A helical minibinder against a retroviral-like aspartic protease

The starting design was a 65-residue minibinder with two helices lying across a retroviral-like aspartic protease family protein from a Phycisphaerae bacterium. All structures and outcomes described here were computed, and none was measured.

Target: MGHIYADVTIRSAVGSKKAWTGRMLVDTGATDTFVPAGVLRKLGIKPVGRRGYEMADGTEHVLPFGVGVIEIHGEITGGSLVFAGEQDEPLLGVTVLESVGFWVDPRGERLIPRPPKLK

Starting design: NNMTLEELIDLLHDIFAEVMKMFSDLAEKEGGKKAKEVTKAAHDFERPYAKPMTVLLKLYKEENQ

The two are predicted to dock like this:
Amino acid sequence: MGHIYADVTIRSAVGSKKAWTGRMLVDTGATDTFVPAGVLRKLGIKPVGRRGYEMADGTEHVLPFGVGVIEIHGEITGGSLVFAGEQDEPLLGVTVLESVGFWVDPRGERLIPRPPKLK
Amino acid sequence: NNMTLEELIDLLHDIFAEVMKMFSDLAEKEGGKKAKEVTKAAHDFERPYAKPMTVLLKLYKEENQ
Repeated sequence: MGHIYADVTIRSAVGSKKAWTGRMLVDTGATDTFVPAGVLRKLGIKPVGRRGYEMADGTEHVLPFGVGVIEIHGEITGGSLVFAGEQDEPLLGVTVLESVGFWVDPRGERLIPRPPKLK
Repeated sequence: NNMTLEELIDLLHDIFAEVMKMFSDLAEKEGGKKAKEVTKAAHDFERPYAKPMTVLLKLYKEENQ
């Protein structure tokens, strides 16, 4: 199974001097974007709410989430960021990918720009 | 009052955060199947927020190069 990674930069606000840059695993099976909690806290991103996630074993885990500024391959948007465990691999989910106008080519294992909507 | 581009971006960011909090609070209050519906509505709201934000953020980058 091929893995796709993207270079991502995260800030708490557009004018913030603090930034985190790292590689995130693109996970088209994930709606939300997951970042180790320590990373988000160091950026000054605070939880605004919580969301429930069903694990593979059927149990539910509830995680805090906040809002940040997210830049992916030169495209920039705002969106939700889930506070994941410190040892969890950062995961880039579909909601953020769609916000910046990318999707994953399932055959090419790469990000491709979505065309702008026409009429 | 003059509102700078950065101030508009920050305002939209703060509004989005507050809306997400309100959806989260409602989902916790309702529970069960309704909570999932509310969470889906919150996800559906991210696109209307992200579209204008992407435009403003791109302009911000161009002005601050």

Binder helix 1 ran from the target's V14 loop over strand residues V67 and F65 to a salt bridge with target R50. Helix 2 passed from target D32 and R51 along the strand at I76 to S80, touching the helix bearing E98 and S99. Each design was compared with the parent sequence, the best found up to that point. All mutations were in the binder.

1. D10L/M20Y gave a large predicted loss. In helix 1, D10 had only grazed the target's V14 loop, while M20 rested on target F65. The variant could not be placed reliably. A rigid ring may fit less easily beside F65 than flexible methionine, but the mutations were not separated.

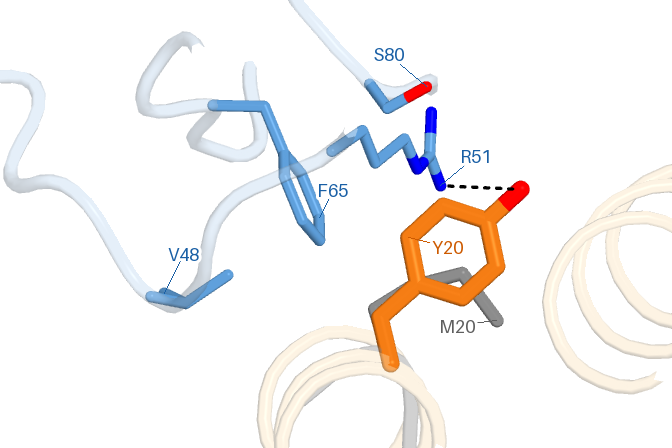
M20Y near target V48, R51, F65 and S80, with the old side chain gray, the new one orange and target residues blue. Each close-up shows one of several predicted models, with close polar atoms joined by dashes; some don't hold up in repeat predictions, and the text doesn't count them.

2. With E46K/K58R, predicted affinity fell steeply. Helix 2 residue E46 had formed a salt bridge with target R51 and a hydrogen bond to target S80, whereas K58 hardly reached the target. No dependable pose emerged, plausibly because lysine at 46 replaced attraction to R51 with repulsion.

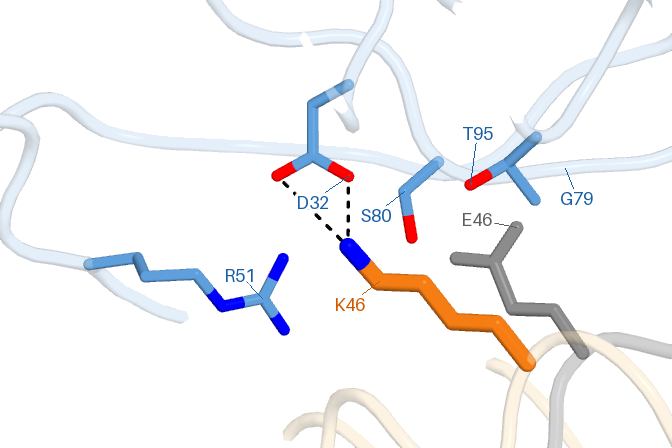
E46K near target D32, R51, S80 and T95.

3. A50Q/T54S brought a predicted gain and became the parent sequence. Like the alanine, Q50 in helix 2 touched target S99, but it added hydrogen bonds to target T77 and the G78 backbone. S54 kept threonine's bond to the target I76 backbone but lost that to T77. Glutamine's longer polar reach may have suited this strand.

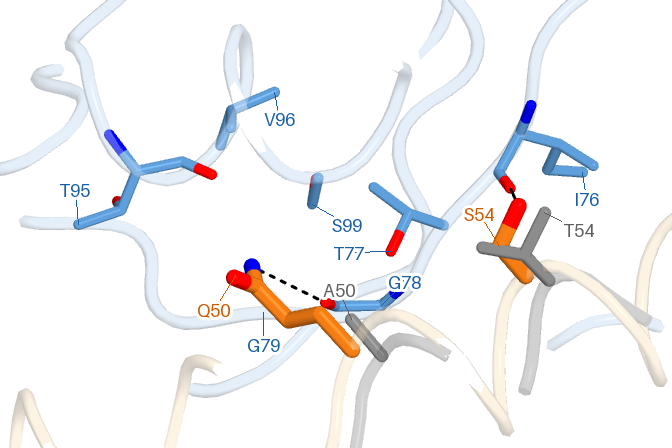
A50Q/T54S near target I76, T77, G78 and S99.

4. A17M/L57I was predicted to bind much more weakly. M17 in helix 1 reached target V48 as well as V67, but I57 in helix 2 gave up leucine's contacts with target V69 and T77. Isoleucine's branch near the backbone may have fitted this patch poorly, or the bulkier methionine may have displaced helix 1.

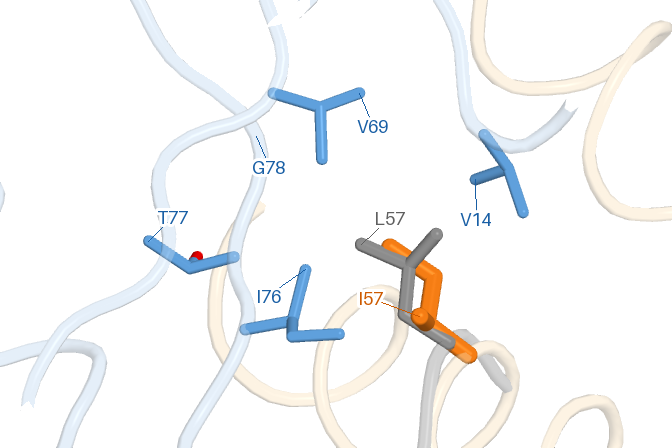
L57I near target V14, V69, I76 and T77.

5. K40E/R47K left predicted affinity essentially unchanged, and the parent sequence stayed. In helix 2, position 40 made no lasting contact either way. K47 only brushed target E98, with which arginine had formed a salt bridge, suggesting that this bridge contributed little.

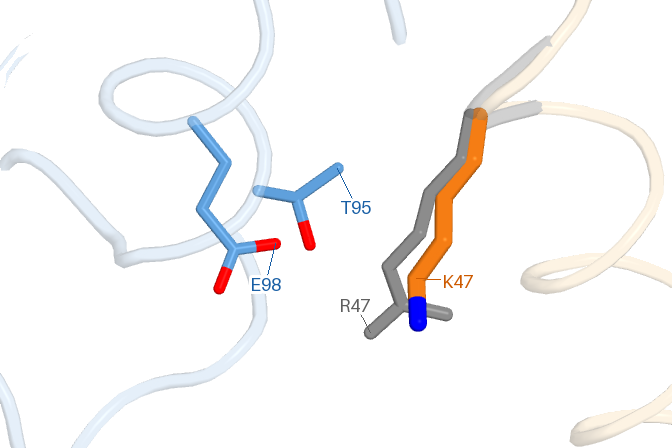
R47K near target T95 and E98.

6. M20I/S24K/R47K/S54Q produced a large predicted loss. Binder M20 had lain against target F65, while S24 and S54 had hydrogen-bonded to the target backbone at R50 and I76. The variant had no trustworthy pose. Since R47K had been tolerated, branching at 20 or longer side chains replacing the serines were likelier causes.

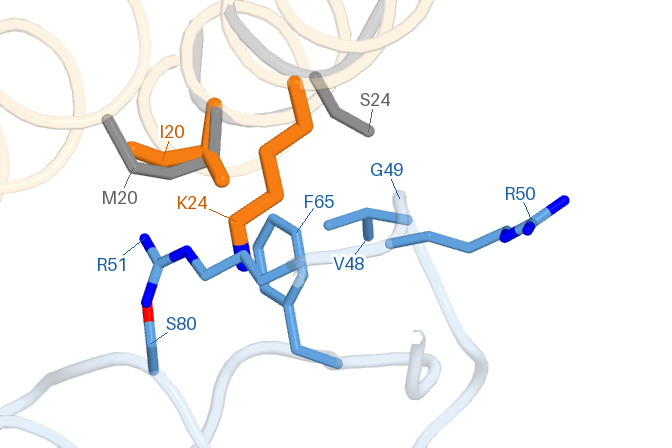
S24K/M20I laid onto the earlier design's pose, near target G49, R50, R51 and F65.

7. For D10W/R47L, predicted binding held about level, and neither mutation was retained. W10 lay against target A13 and V14, and L47 traded the salt bridge for packing on target E98 and S99. Helix 1 meanwhile lost contacts at H13 and A17, which may have offset the additions.

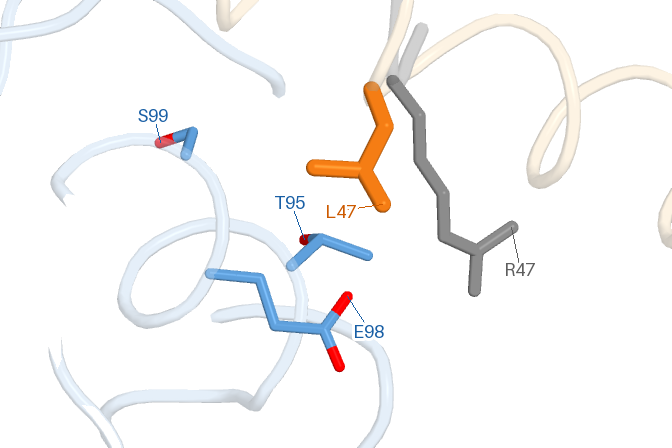
R47L near target T95, E98 and S99.

8. Predicted affinity rose with D10L/H43Y, and both were carried forward. L10 gave target V14 a hydrophobic partner in place of a charge. Y43 in helix 2 kept histidine's hydrogen bond to target D32 and packed against target R51 instead of hydrogen-bonding to it. Either could have helped, and leucine's presence here pointed to M20Y as the problem in design 1.

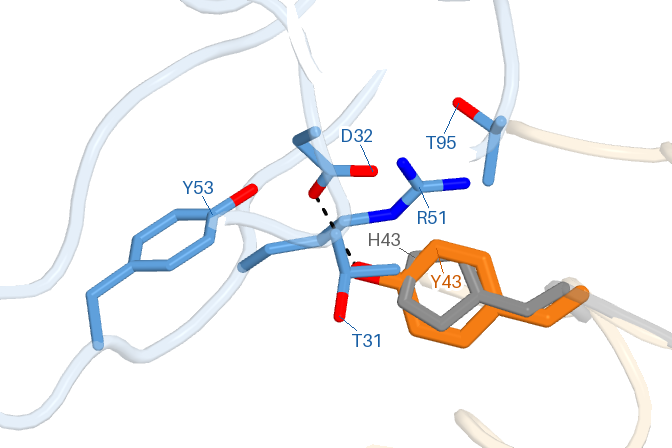
H43Y near target T31, D32 and R51.

9. E6K/T39H made no appreciable predicted difference and was set aside. K6 in helix 1 skimmed target V14 much as glutamate had, and H39 in helix 2 only just reached target R50. Both lay at the rim of the interface.

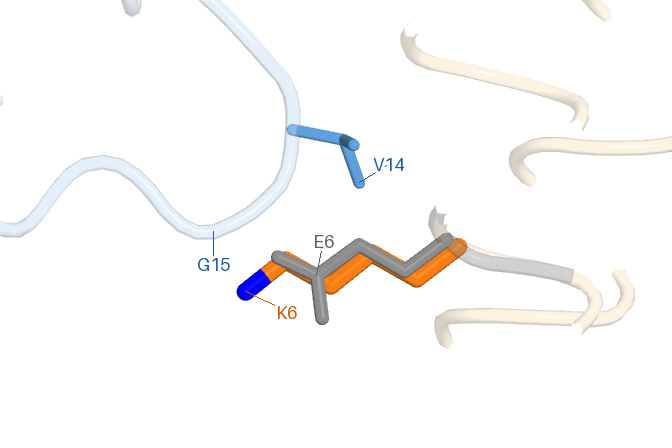
E6K near target V14 and G15.

10. H13Q/T39H was predicted to bind more tightly and became the parent sequence. Q13 in helix 1 still touched target A13 and V67, and its amide hydrogen-bonded to the target S12 backbone, a bond histidine had by then lost. H39 remained marginal, as in design 9, so glutamine was the likelier contributor.

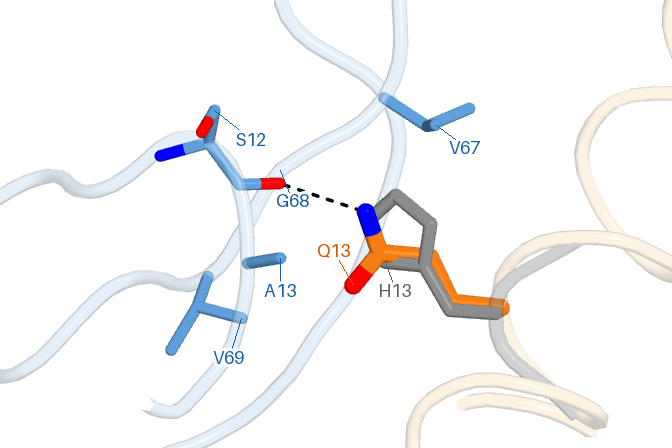
H13Q near target S12, A13, V67 and G68.

11. Q13H/Y43H/Q50A/S54T led to a large predicted loss. Restoring these starting residues removed hydrogen bonds from binder positions 13, 50 and 54 to the target backbone at S12, G78 and I76, and H43 covered less surface than tyrosine. New bonds from T54 evidently did not compensate. The result supported the earlier substitutions as a group.

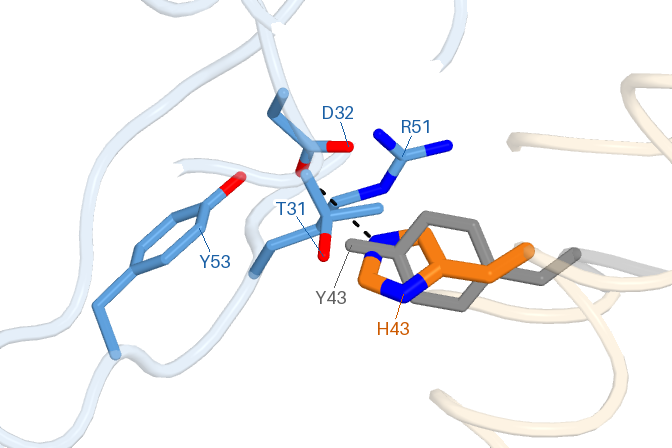
Y43H near target T31, D32, R51 and Y53.

12. Under M20P/S24D/E28R/E46I, predicted affinity fell sharply. No reliable pose was found. Binder E28 and E46 had paired with target R50 and R51, and both acids were now gone. Proline could also have distorted helix 1, and aspartate may have suited the S24 backbone contact poorly, so no single cause stood out.

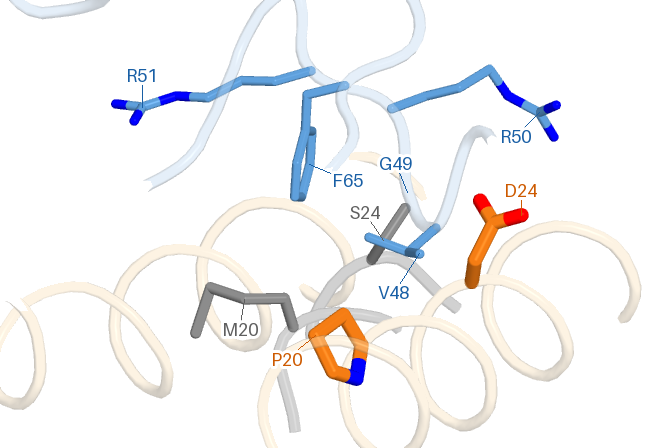
S24D/M20P near target G49, R50, R51 and F65.

13. E6K/G31D was neutral in the prediction, leaving the parent sequence in place. K6 now packed against target V14, while position 31, in the loop between the binder's helices, stayed clear of the target. The added rim contact brought no evident benefit.

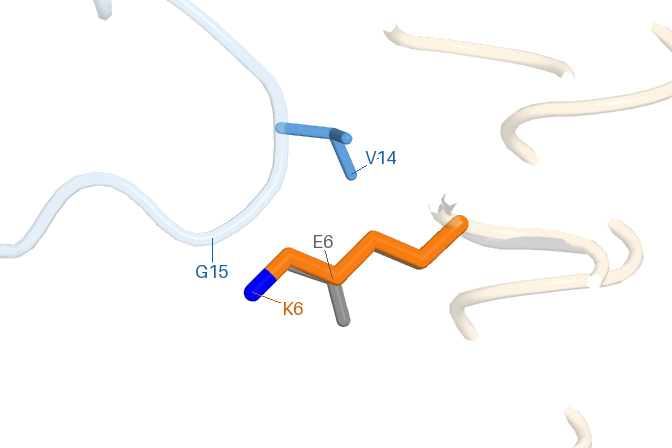
E6K near target V14 and G15.

14. N2K/E6K/F16Y/P48I yielded a predicted gain, and all were kept. Y16 in helix 1 preserved phenylalanine's packing on target V67 and G79, and its hydroxyl added a hydrogen bond to target S80. K6 again met target V14, while binder S54 shifted its bonding from target I76 to T77 and S99. K2 and I48 made no steady contact, though removing proline may have stabilized helix 2. Y16 was a plausible contributor but was never tested alone.

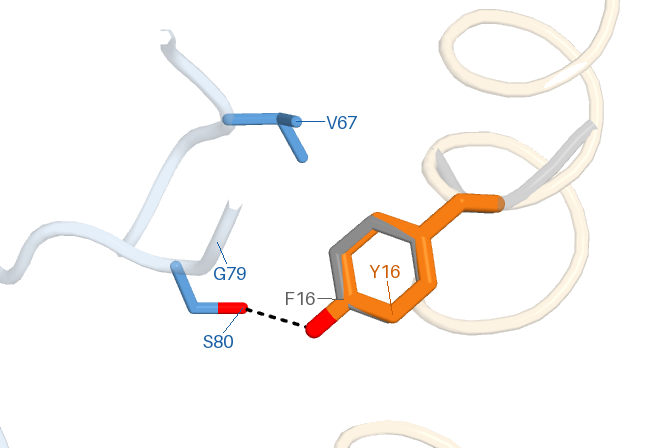
F16Y near target V67, G79 and S80.

15. K6E/Q13H was predicted to bind far more weakly. E6 drew back from target V14, but H13 kept the bond to the target S12 backbone and the packing on V67. Earlier indifference at position 6 suggested that losing glutamine mattered more, although the contacts did not explain so large a fall.

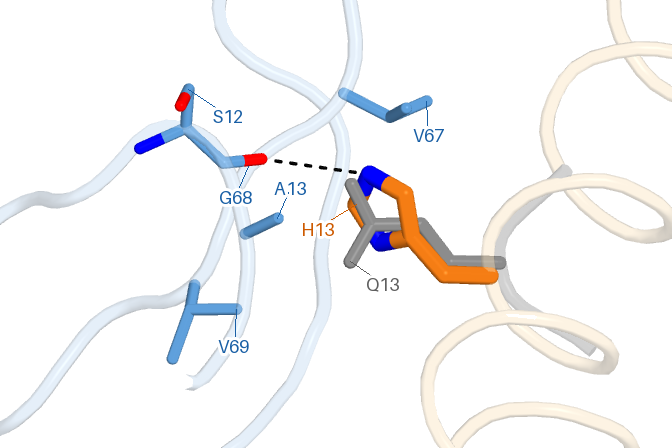
Q13H near target S12, A13, V67 and G68.

16. A large predicted loss followed L57R/Y60Q. In helix 2, R57 lost leucine's contacts with target V69 and T77, and Q60 scarcely reached target V14, which tyrosine had covered. Binder I9 and L10 also left V14. Charged and polar side chains probably disrupted this hydrophobic cluster.

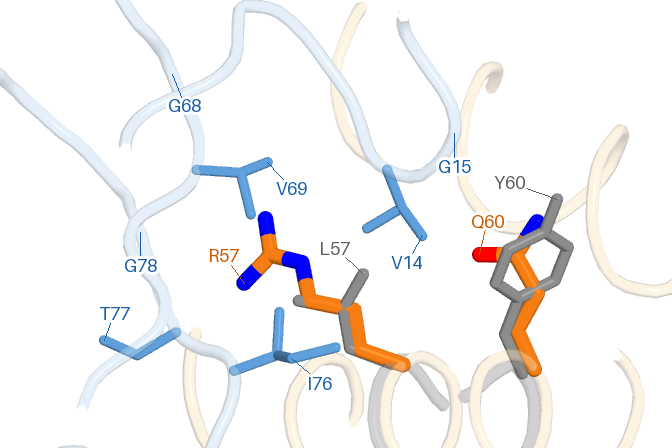
L57R/Y60Q near target V14, V69, I76 and T77.

17. With Q13T/M53Q, predicted affinity fell. T13 lost the bond to the target S12 backbone and only grazed V67, perhaps because threonine was too short. Q53 in helix 2 gave up methionine's faint contact with target G78, and neighboring S54 lost its hydrogen bonds to the target.

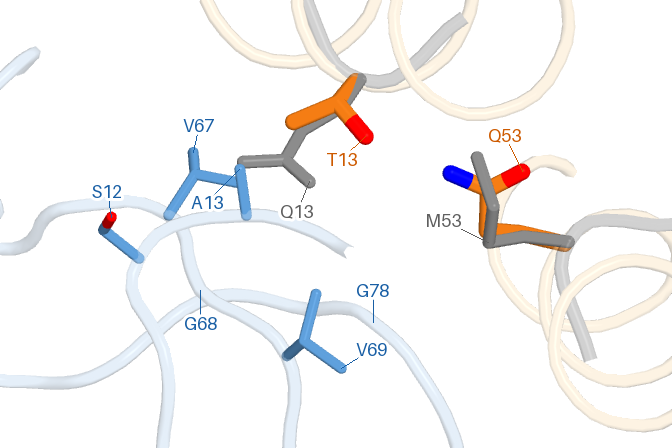
Q13T/M53Q near target S12, V67 and G78.

Design 14 was the best overall, with a confidently modelled interface and a large predicted gain over the start. It carried N2K/E6K/D10L/H13Q/F16Y/T39H/H43Y/P48I/A50Q/T54S.

Final design: NKMTLKELILLLQDIYAEVMKMFSDLAEKEGGKKAKEVHKAAYDFERIYQKPMSVLLKLYKEENQ

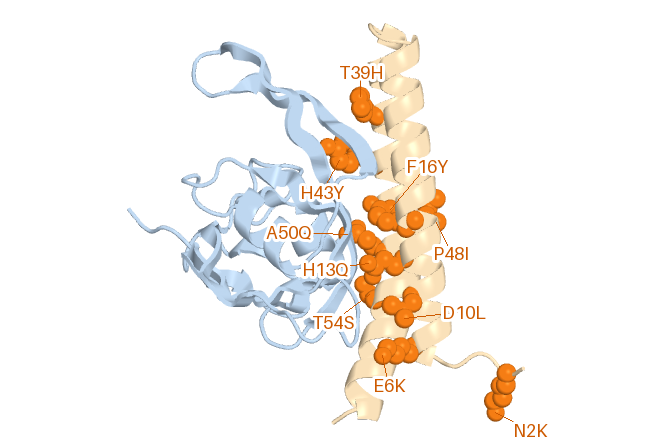
The final complex, with the target pale blue, the binder pale orange and side chains that differ from the start shown as orange spheres.

The predictions favored a hydrophobic cluster of binder I9, L10, L57 and Y60 over target V14, V69 and I76, with flexible M20 against target F65. They favored glutamines at 13 and 50, reaching the target backbone at S12 and G78, and tyrosines at 16 and 43, combining packing with hydrogen bonds to target S80 and D32. Small serines at 24 and 54 and acids at 28 and 46, facing target R50 and R51, completed the interface. Binder positions 6, 31, 39, 40 and 47 appeared tolerant.

Designs fared worse in the predictions when they replaced M20 or L57, removed the acid at 46, lengthened the serines, or exchanged Q13 for histidine or threonine. Because mutations always came in groups, these preferences remained inferences, best supported where several designs agreed.